User: The target is a cyclophilin-like domain-containing protein from Viridibacillus, possibly just one domain of it: MGIPHTRQPFIRLICQGSRKEFMMPTLKGTIIIQEMKGPNILYIDKTALAKYFIDFDGKEVQTNLHLQKSQSQEYRGTAEIFYFEGKDGYGGNKFANDFYIDDQDILELLEEHEGEIVELVVELI

The starting design is an 85-residue minibinder: MEELREFVRRRAKLSGVGEGGVRIRHVLLTEEQADELLENFSDEELLEVFGLDPREYRVLEVIRQKNQARYMIQLIARKKTPEEQ

Here is the predicted structure of the unmutated complex.
């Protein structure tokens, strides 16, 4: 992205593969919390939320959150998203999942609604 | 530096509970924040901001791992033995 002239012969497909700013990926389903021997991983149905949206990390987004028992909520800002699972090197496992829009912890918000149906739409802005 | 401490205290999360009293905490930081944390914090300061008592835990490892734009900083610590306390 820092080389304007090289973008023209395009390599569009490769560069634009990470520039899917026209997509509005949506994840809909039941909020499920999986306890992983200490830390929790948040799923919507069988999809780990932070893993699904990980490519939005560092992007400016608008997030629309539709919970079955409440009105739609919107969050706009810089996404901070991380997902990891693996070995800790000390005989155990470690897990991380994070999803922030600016200072709003989206995972913490959704954990209060375990078992509810949610629709989450993320849009680049 | 005080702003970074408060940020880590607020944002640090549990990411593992291992054998032998091992605990793993993590936080997502910008590159600048991660550099400051890793260069300027003592083990005792790291334990404190990640929410572990320095009298009860010792640092085993601090890991930096990058994703797209953020670094995950992981503190791996274990409970001190009676001899260490």
């Amino acid at each position: 992205m820092g080389i304007p002239h090289t973008r023209q012969p395009f390599i569009r497909l490769i560069c634009q593969g990470s520039r899917k700013e026209f997509m509005m990926p949506t994840l809909k389903g039941t909020i499920i919390i999986q306890e992983m021997k200490g830390p929790n991983i948040l799923y919507i149905d069988k999809t780990a939320l932070a893993k699904y949206f990980i490519d939005f990390d560092g992007k400016e987004v608008q997030t629309n959150l539709h919970l079955q028992k409440s009105q739609s909520q919107e969050y706009r800002g810089t996404a901070e998203i991380f997902y990891f699972e693996g070995k800790d090197g000390y005989g155990g496992n470690k897990f991380a999942n994070d999803f922030y829009i600016d200072d709003q912890d989206i995972l913490e918000l959704l954990e209060e609604h375990e078992g509810e149906i949610v629709e989450l739409v993320v849009e680049l802005i | 530096m005080e702003e970074l401490r408060e940020f880590v205290r607020r944002r640090a999360k549990l990411s593992g509970v291992g054998e032998g009293g091992v605990r793993i905490r993590h936080v997502l930081l910008t590159e600048e924040q991660a550099d400051e944390l890793l260069e300027n914090f003592s083990d005792e300061e790291l334990l404190e901001v990640f929410g572990l008592d320095p009298r009860e835990y010792r640092v085993l490892e601090v890991i930096r791992q990058k994703n797209q734009a953020r670094y995950m900083i992981q503190l791996i610590a274990r409970k001190k033995t009676p001899e260490e306390q």

How does it sit on the target?

Reply: Its strands lie across target Phe82, Tyr90 and the stretch from Lys94 to Asp98. Its first helix reaches target Glu80 and Asp103, and a loop meets target Asp55 and Asp57. All structures and binding effects described here are computed, not measured.

User: What does Ser15Glu do to the binder?

Reply: Ser15, in strand 1, forms a backbone-to-backbone hydrogen bond with target Phe95. Predicted binding is much weaker. Glutamate keeps that bond and presses against target Lys94 and Ala96, but binder Gln68 loses its hydrogen bonds, suggesting that the larger side chain shifts the binder.

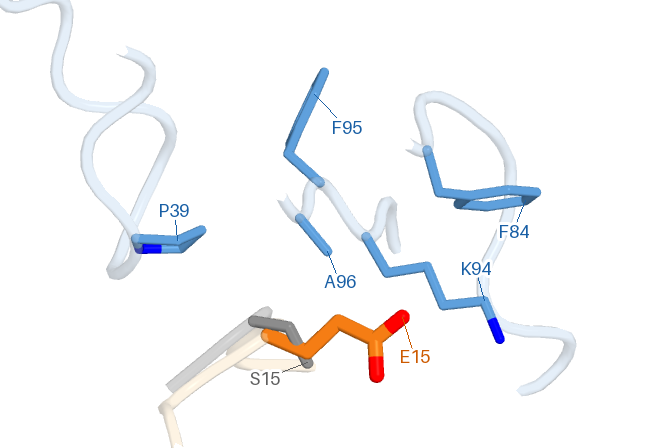
Ser15Glu near target Lys94, Phe95 and Ala96, with the old side chain gray, the new orange and target residues blue. Dashes in these pictures mark polar contacts in a single prediction; the text follows the consensus of the predictions, so the two can differ.

User: What about His26Gln+Leu60Val+Met72Arg?

Reply: These sheet residues meet the target at Ala96 and Asp98 (His26), Tyr90 (Leu60) and Phe82 (Met72). The mutant badly underperforms in silico. No reliable bound arrangement emerges, so contacts cannot show which mutation is responsible.

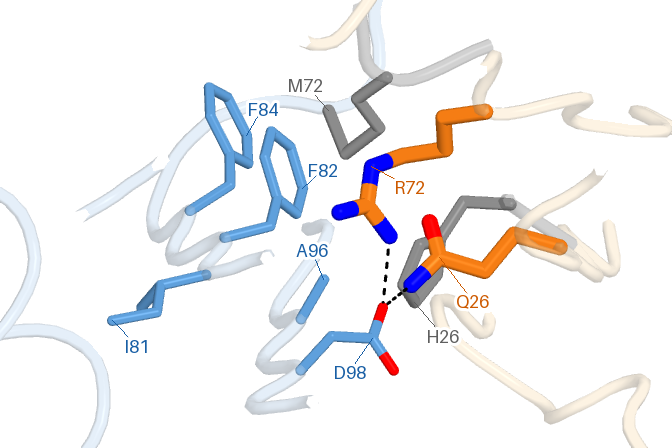
His26Gln and Met72Arg with target Phe82, Ala96 and Asp98.

User: And His26Tyr+Glu61Tyr+Gln65Val?

Reply: His26 and Glu61 hydrogen-bond to target Asp98 and Tyr90 respectively, while Gln65 rests on target Phe82 and Phe84. The combination is predicted to be very harmful. The binder's placement becomes uncertain, perhaps because two hydrogen-bonding side chains change together.

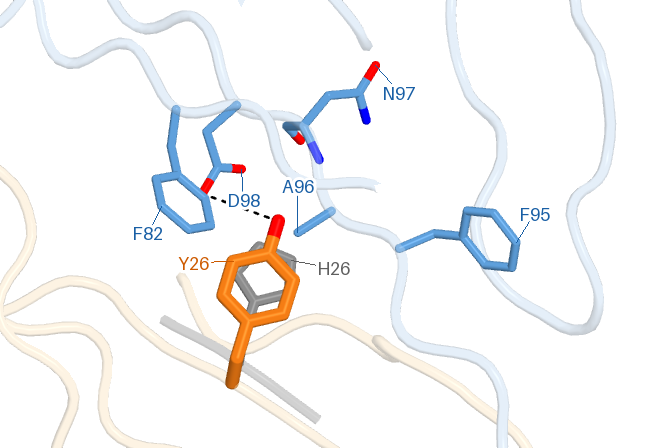
His26Tyr beside target Ala96 and Asp98.

User: How does Leu14Tyr+Leu28Pro+Lys66Asp fare?

Reply: Leu14 covers target Gly38 and Pro39, Leu28 contacts target Glu80, Phe82 and Asp98, and Lys66 grazes that phenylalanine. Predicted binding is greatly reduced. Tyr14 retains only target Gly38, Pro28 hardly reaches the target and Asp66 has no lasting contact. Proline lacks a backbone NH and may disrupt strand 2, though its effect is not isolated.

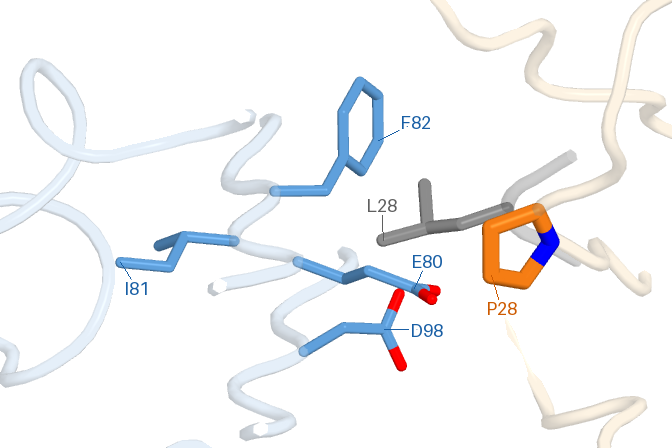
Leu28Pro with target Glu80, Phe82 and Asp98.

User: What happens with Arg10Leu+Ala69Glu+Arg70Pro?

Reply: Arg10, in helix 1, forms a salt bridge with target Asp103. In the loop, the backbones of Ala69 and Arg70 hydrogen-bond to target Asp57, and Arg70 pairs with target Glu80. Predicted binding is far weaker, with no dependable pose. Removing positive charges and adding a negative one may suit this acidic surface poorly.

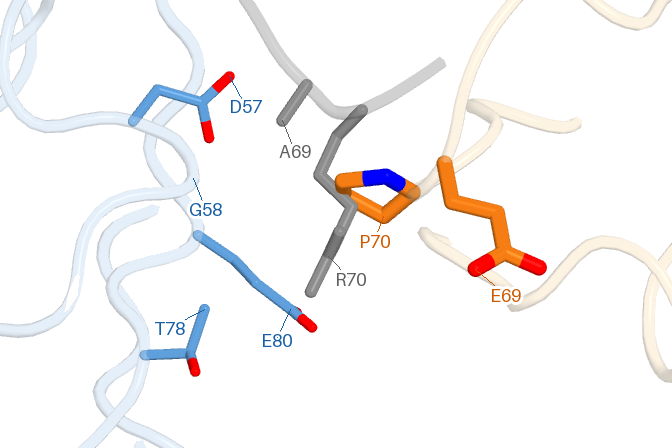
Arg70Pro and Ala69Glu near target Asp57 and Glu80.

User: And Gln65Glu+Gln68Gly+Arg70Lys?

Reply: Gln65 lies on target Phe82 and Phe84, Gln68 bonds to target Asp55 and Asp57, and Arg70 to target Asp57 and Glu80. This mutant underperforms in silico. Lysine preserves the salt bridge, but Glu65 disengages and the loop loses its hydrogen bonds, a plausible cause.

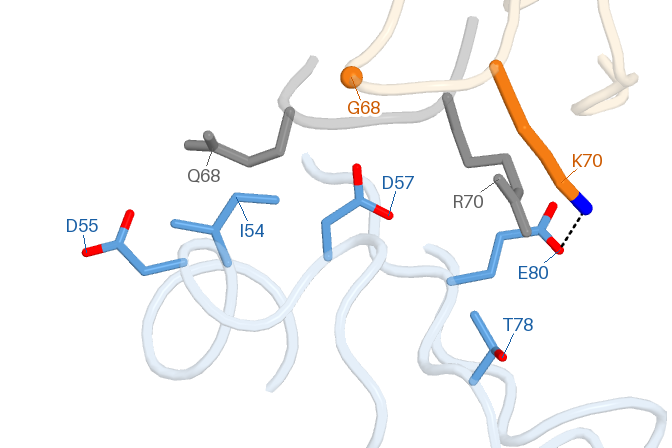
Arg70Lys and Gln68Gly with target Asp55, Asp57 and Glu80.

User: What does Ser15Arg do?

Reply: It replaces the serine paired with target Phe95, and is predicted to be very harmful. No trustworthy pose results. Since glutamate also fares poorly, size seems a likelier problem than charge.

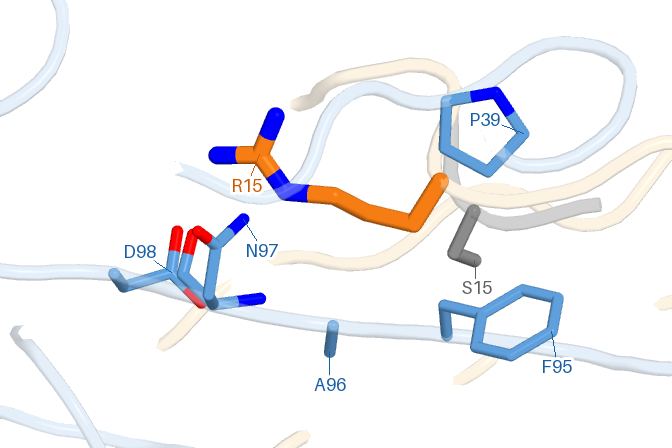
Ser15Arg, overlaid on the parent's pose, near target Pro39 and Phe95.

User: How about Leu60Trp?

Reply: Leu60, in strand 3, leans on target Tyr90. Predicted binding is reduced. Tryptophan keeps that contact, but binder Arg10, Leu28 and Gln68 lose interactions, so accommodating the large ring may displace the binder.

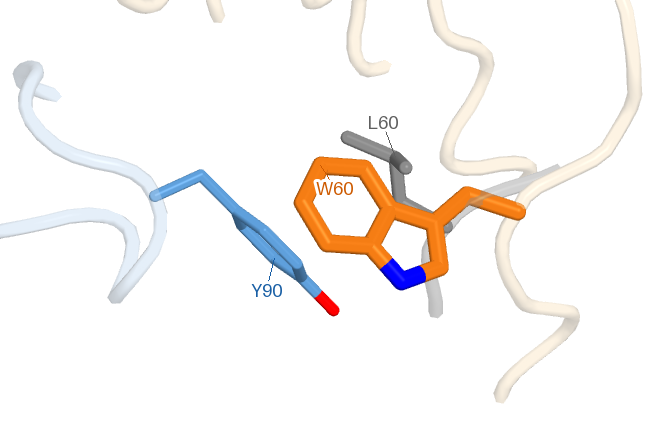
Leu60Trp beside target Tyr90.

User: And its neighbor, Glu61Asn?

Reply: Glu61 hydrogen-bonds to target Tyr90. With asparagine, predicted binding is much weaker. The new side chain only brushes the tyrosine, probably being too short to keep the bond.

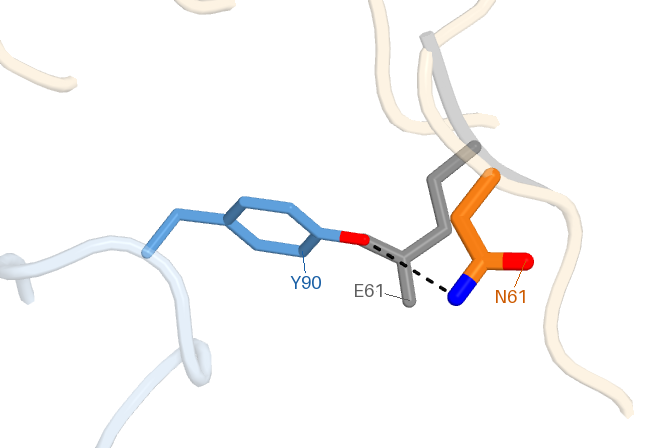
Glu61Asn beside target Tyr90.

User: What comes of Asn67Gly?

Reply: Loop residue Asn67 touches target Ile54 and Phe82 and hydrogen-bonds to the backbone of target Ile81. Predicted binding is stronger, and this mutant becomes the parent sequence. Glycine makes little contact itself, but binder Ala69 now settles against target Asp57. Glycine's backbone freedom may let the loop fit better.

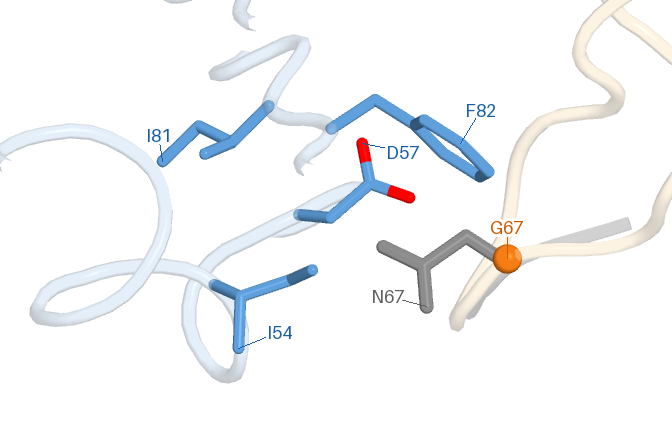
Asn67Gly among target Ile54, Asp57, Ile81 and Phe82.

User: What about Leu14Glu+Ser15Pro+Met72Ser?

Reply: Leu14 touches target Gly38, Ser15 pairs with target Phe95, and Met72 now covers target Phe82 and Phe84. The mutant severely underperforms in silico. Glu14 loses contact, Ser72 keeps only target Phe82, and Pro15 meets target Pro39 with the backbone bond gone. Broken strand pairing likely contributes.

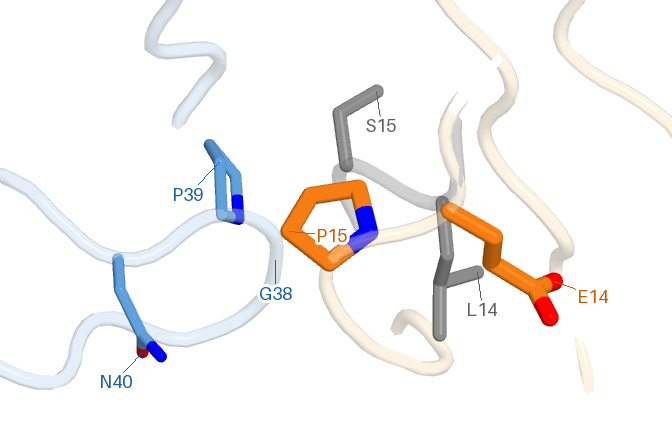
Ser15Pro and Leu14Glu near target Gly38 and Pro39, with the parent overlaid on the new pose.

User: And Val17Asp+Leu60Gln+Arg70Val?

Reply: Val17, in strand 1, skims target Lys37 and Gly38, Leu60 rests on target Tyr90, and Arg70 engages target Asp57 and Glu80. The mutant outperforms in silico, so all three mutations join Asn67Gly in the parent sequence. Gln60 still contacts the tyrosine. Val70 gives up the salt bridge but keeps the backbone bond and lies against both acidic residues. Asp17 only grazes target Lys37, which gains a salt bridge with binder Glu19. That bridge and the loop's packing may help, but no single mutation can be credited.

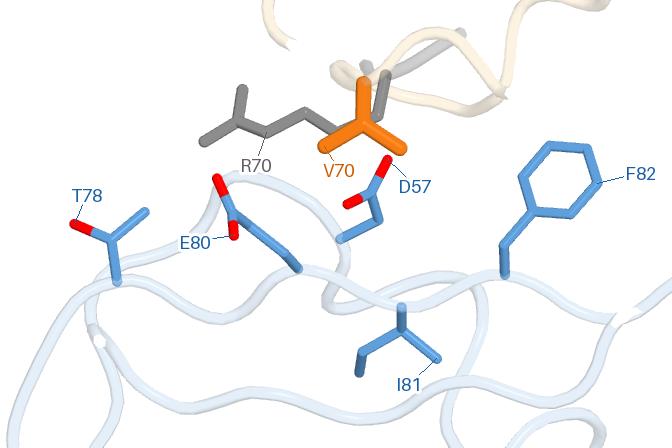
Arg70Val with target Asp57 and Glu80.

User: How does Leu28Lys fare?

Reply: Leu28 now nestles among target Glu80, Phe82, Asp98 and Tyr100. Predicted binding is sharply reduced. Lysine instead bonds to target Asp57 and the backbone of target Ile81, while binder Val70 loses hold of that aspartate. The new polar contacts apparently cannot replace leucine's packing.

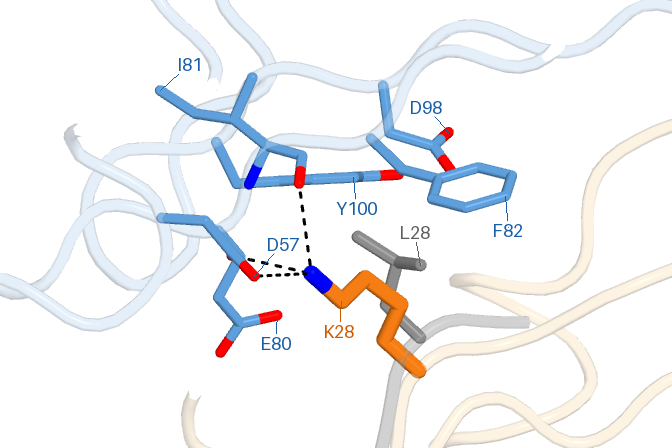
Leu28Lys among target Asp57, Glu80, Ile81 and Phe82.

User: What does Arg11Lys do?

Reply: From helix 1, Arg11 forms salt bridges with target Glu80 and Asp103, bonds to the backbone of target Asp102 and lies on target Tyr100. The swap is predicted to be very harmful. Lysine keeps only the tyrosine contact, suggesting that this site needs arginine's branched, multi-donor guanidinium group.

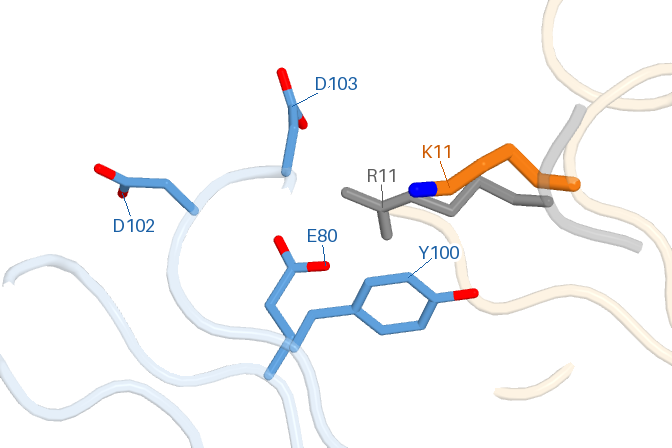
Arg11Lys with target Glu80, Tyr100, Asp102 and Asp103.

User: And Ser15Ala+His26Gln+Met72Arg?

Reply: Ser15 now bonds to target Phe95 through both backbone and side chain, His26 bonds to target Asp98, and Met72 touches target Phe82. Predicted binding is far weaker. Arg72 reaches target Phe82 and Ala96, but Ala15 and Gln26 lose the hydrogen bonds, which may explain the drop.

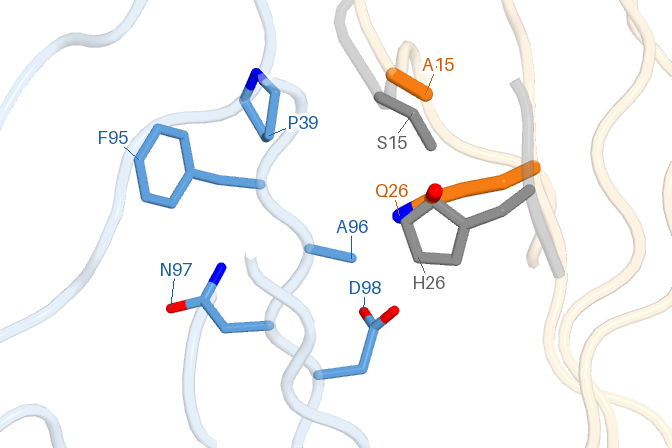
His26Gln and Ser15Ala near target Phe95, Ala96 and Asp98.

User: What about Gln65Val alone?

Reply: Gln65, in strand 3, sits against target Phe82. Predicted binding is weaker. Valine keeps that contact, and although binder Glu19 loses its salt bridge, the local contacts offer no clear explanation.

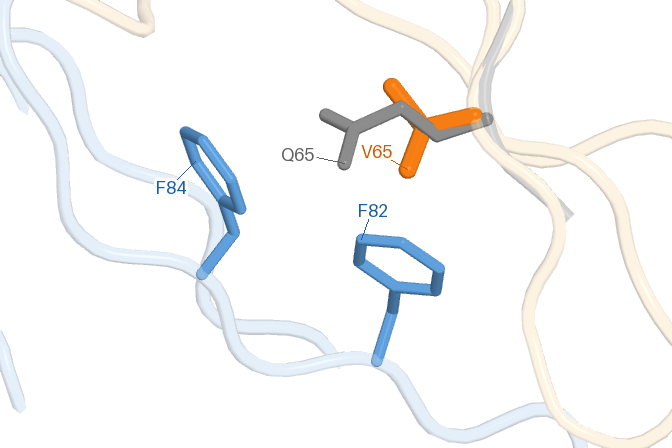
Gln65Val beside target Phe82 and Phe84.

User: How about Ser15Tyr+His26Gln+Leu28Tyr?

Reply: Ser15 and His26 bond to target Phe95 and Asp98 respectively, and Leu28 fills the patch around target Phe82. The mutant heavily underperforms in silico and cannot be placed reliably. The two added rings may crowd the interface.

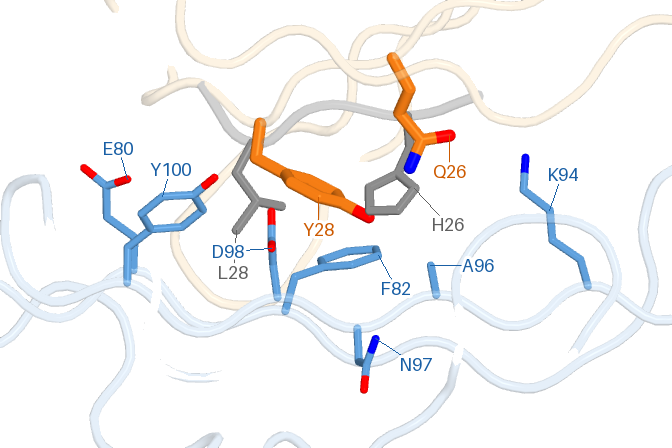
Leu28Tyr and His26Gln with target Phe82, Asp98 and Tyr100.

User: And Ser15Ala+Leu28Pro+Gln33Asn?

Reply: Ser15 pairs with target Phe95, Leu28 occupies that same patch, and Gln33, in helix 2, makes no lasting contact. Predicted binding is greatly reduced. Ala15 keeps the backbone bond, neither Pro28 nor Asn33 engages the target, and binder Arg11 releases target Asp102 and Asp103. Losing leucine's packing and serine's hydroxyl may both matter.

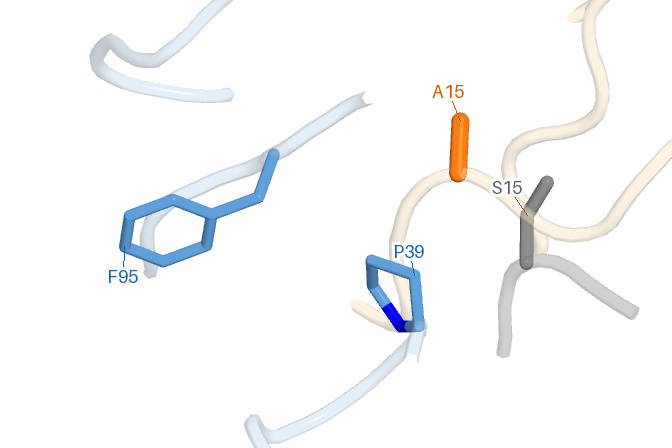
Ser15Ala near target Pro39 and Phe95.

User: Which design is best overall?

Reply: The one carrying Val17Asp+Leu60Gln+Asn67Gly+Arg70Val. Its predicted binding is improved over the start, and its interface is modelled with confidence: MEELREFVRRRAKLSGDGEGGVRIRHVLLTEEQADELLENFSDEELLEVFGLDPREYRVQEVIRQKGQAVYMIQLIARKKTPEEQ

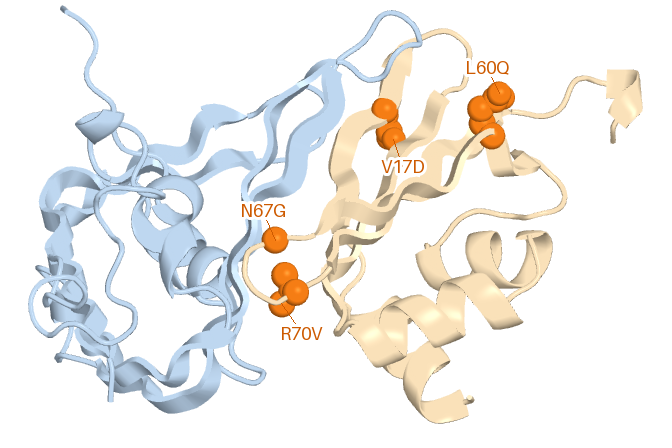
The final complex, with the target pale blue, the binder pale orange and the changed side chains as orange spheres.

User: What does this target want from a binder?

Reply: The predictions favor arginine at binder position 11 for target Glu80 and Asp103, a small serine at 15 paired with target Phe95, leucine at 28 against target Phe82 and Tyr100, and glutamate at 61 reaching target Tyr90. Glutamine is preferred to valine at 65. Binder His26 and Met72 also look worth keeping, though they change only alongside other mutations.

In the loop, the predictions favor glycine at 67, with the neighboring backbone bonds to target Asp57 intact. Binder Asp17, Gln60 and Val70 are favored as a set. They argue against long side chains at 15, tryptophan at 60 and probably proline in the contacting strands. Although the target surface is acidic, positive charge alone is not enough: lysine is disfavored at both 11 and 28, where shape and bonding geometry seem to matter more.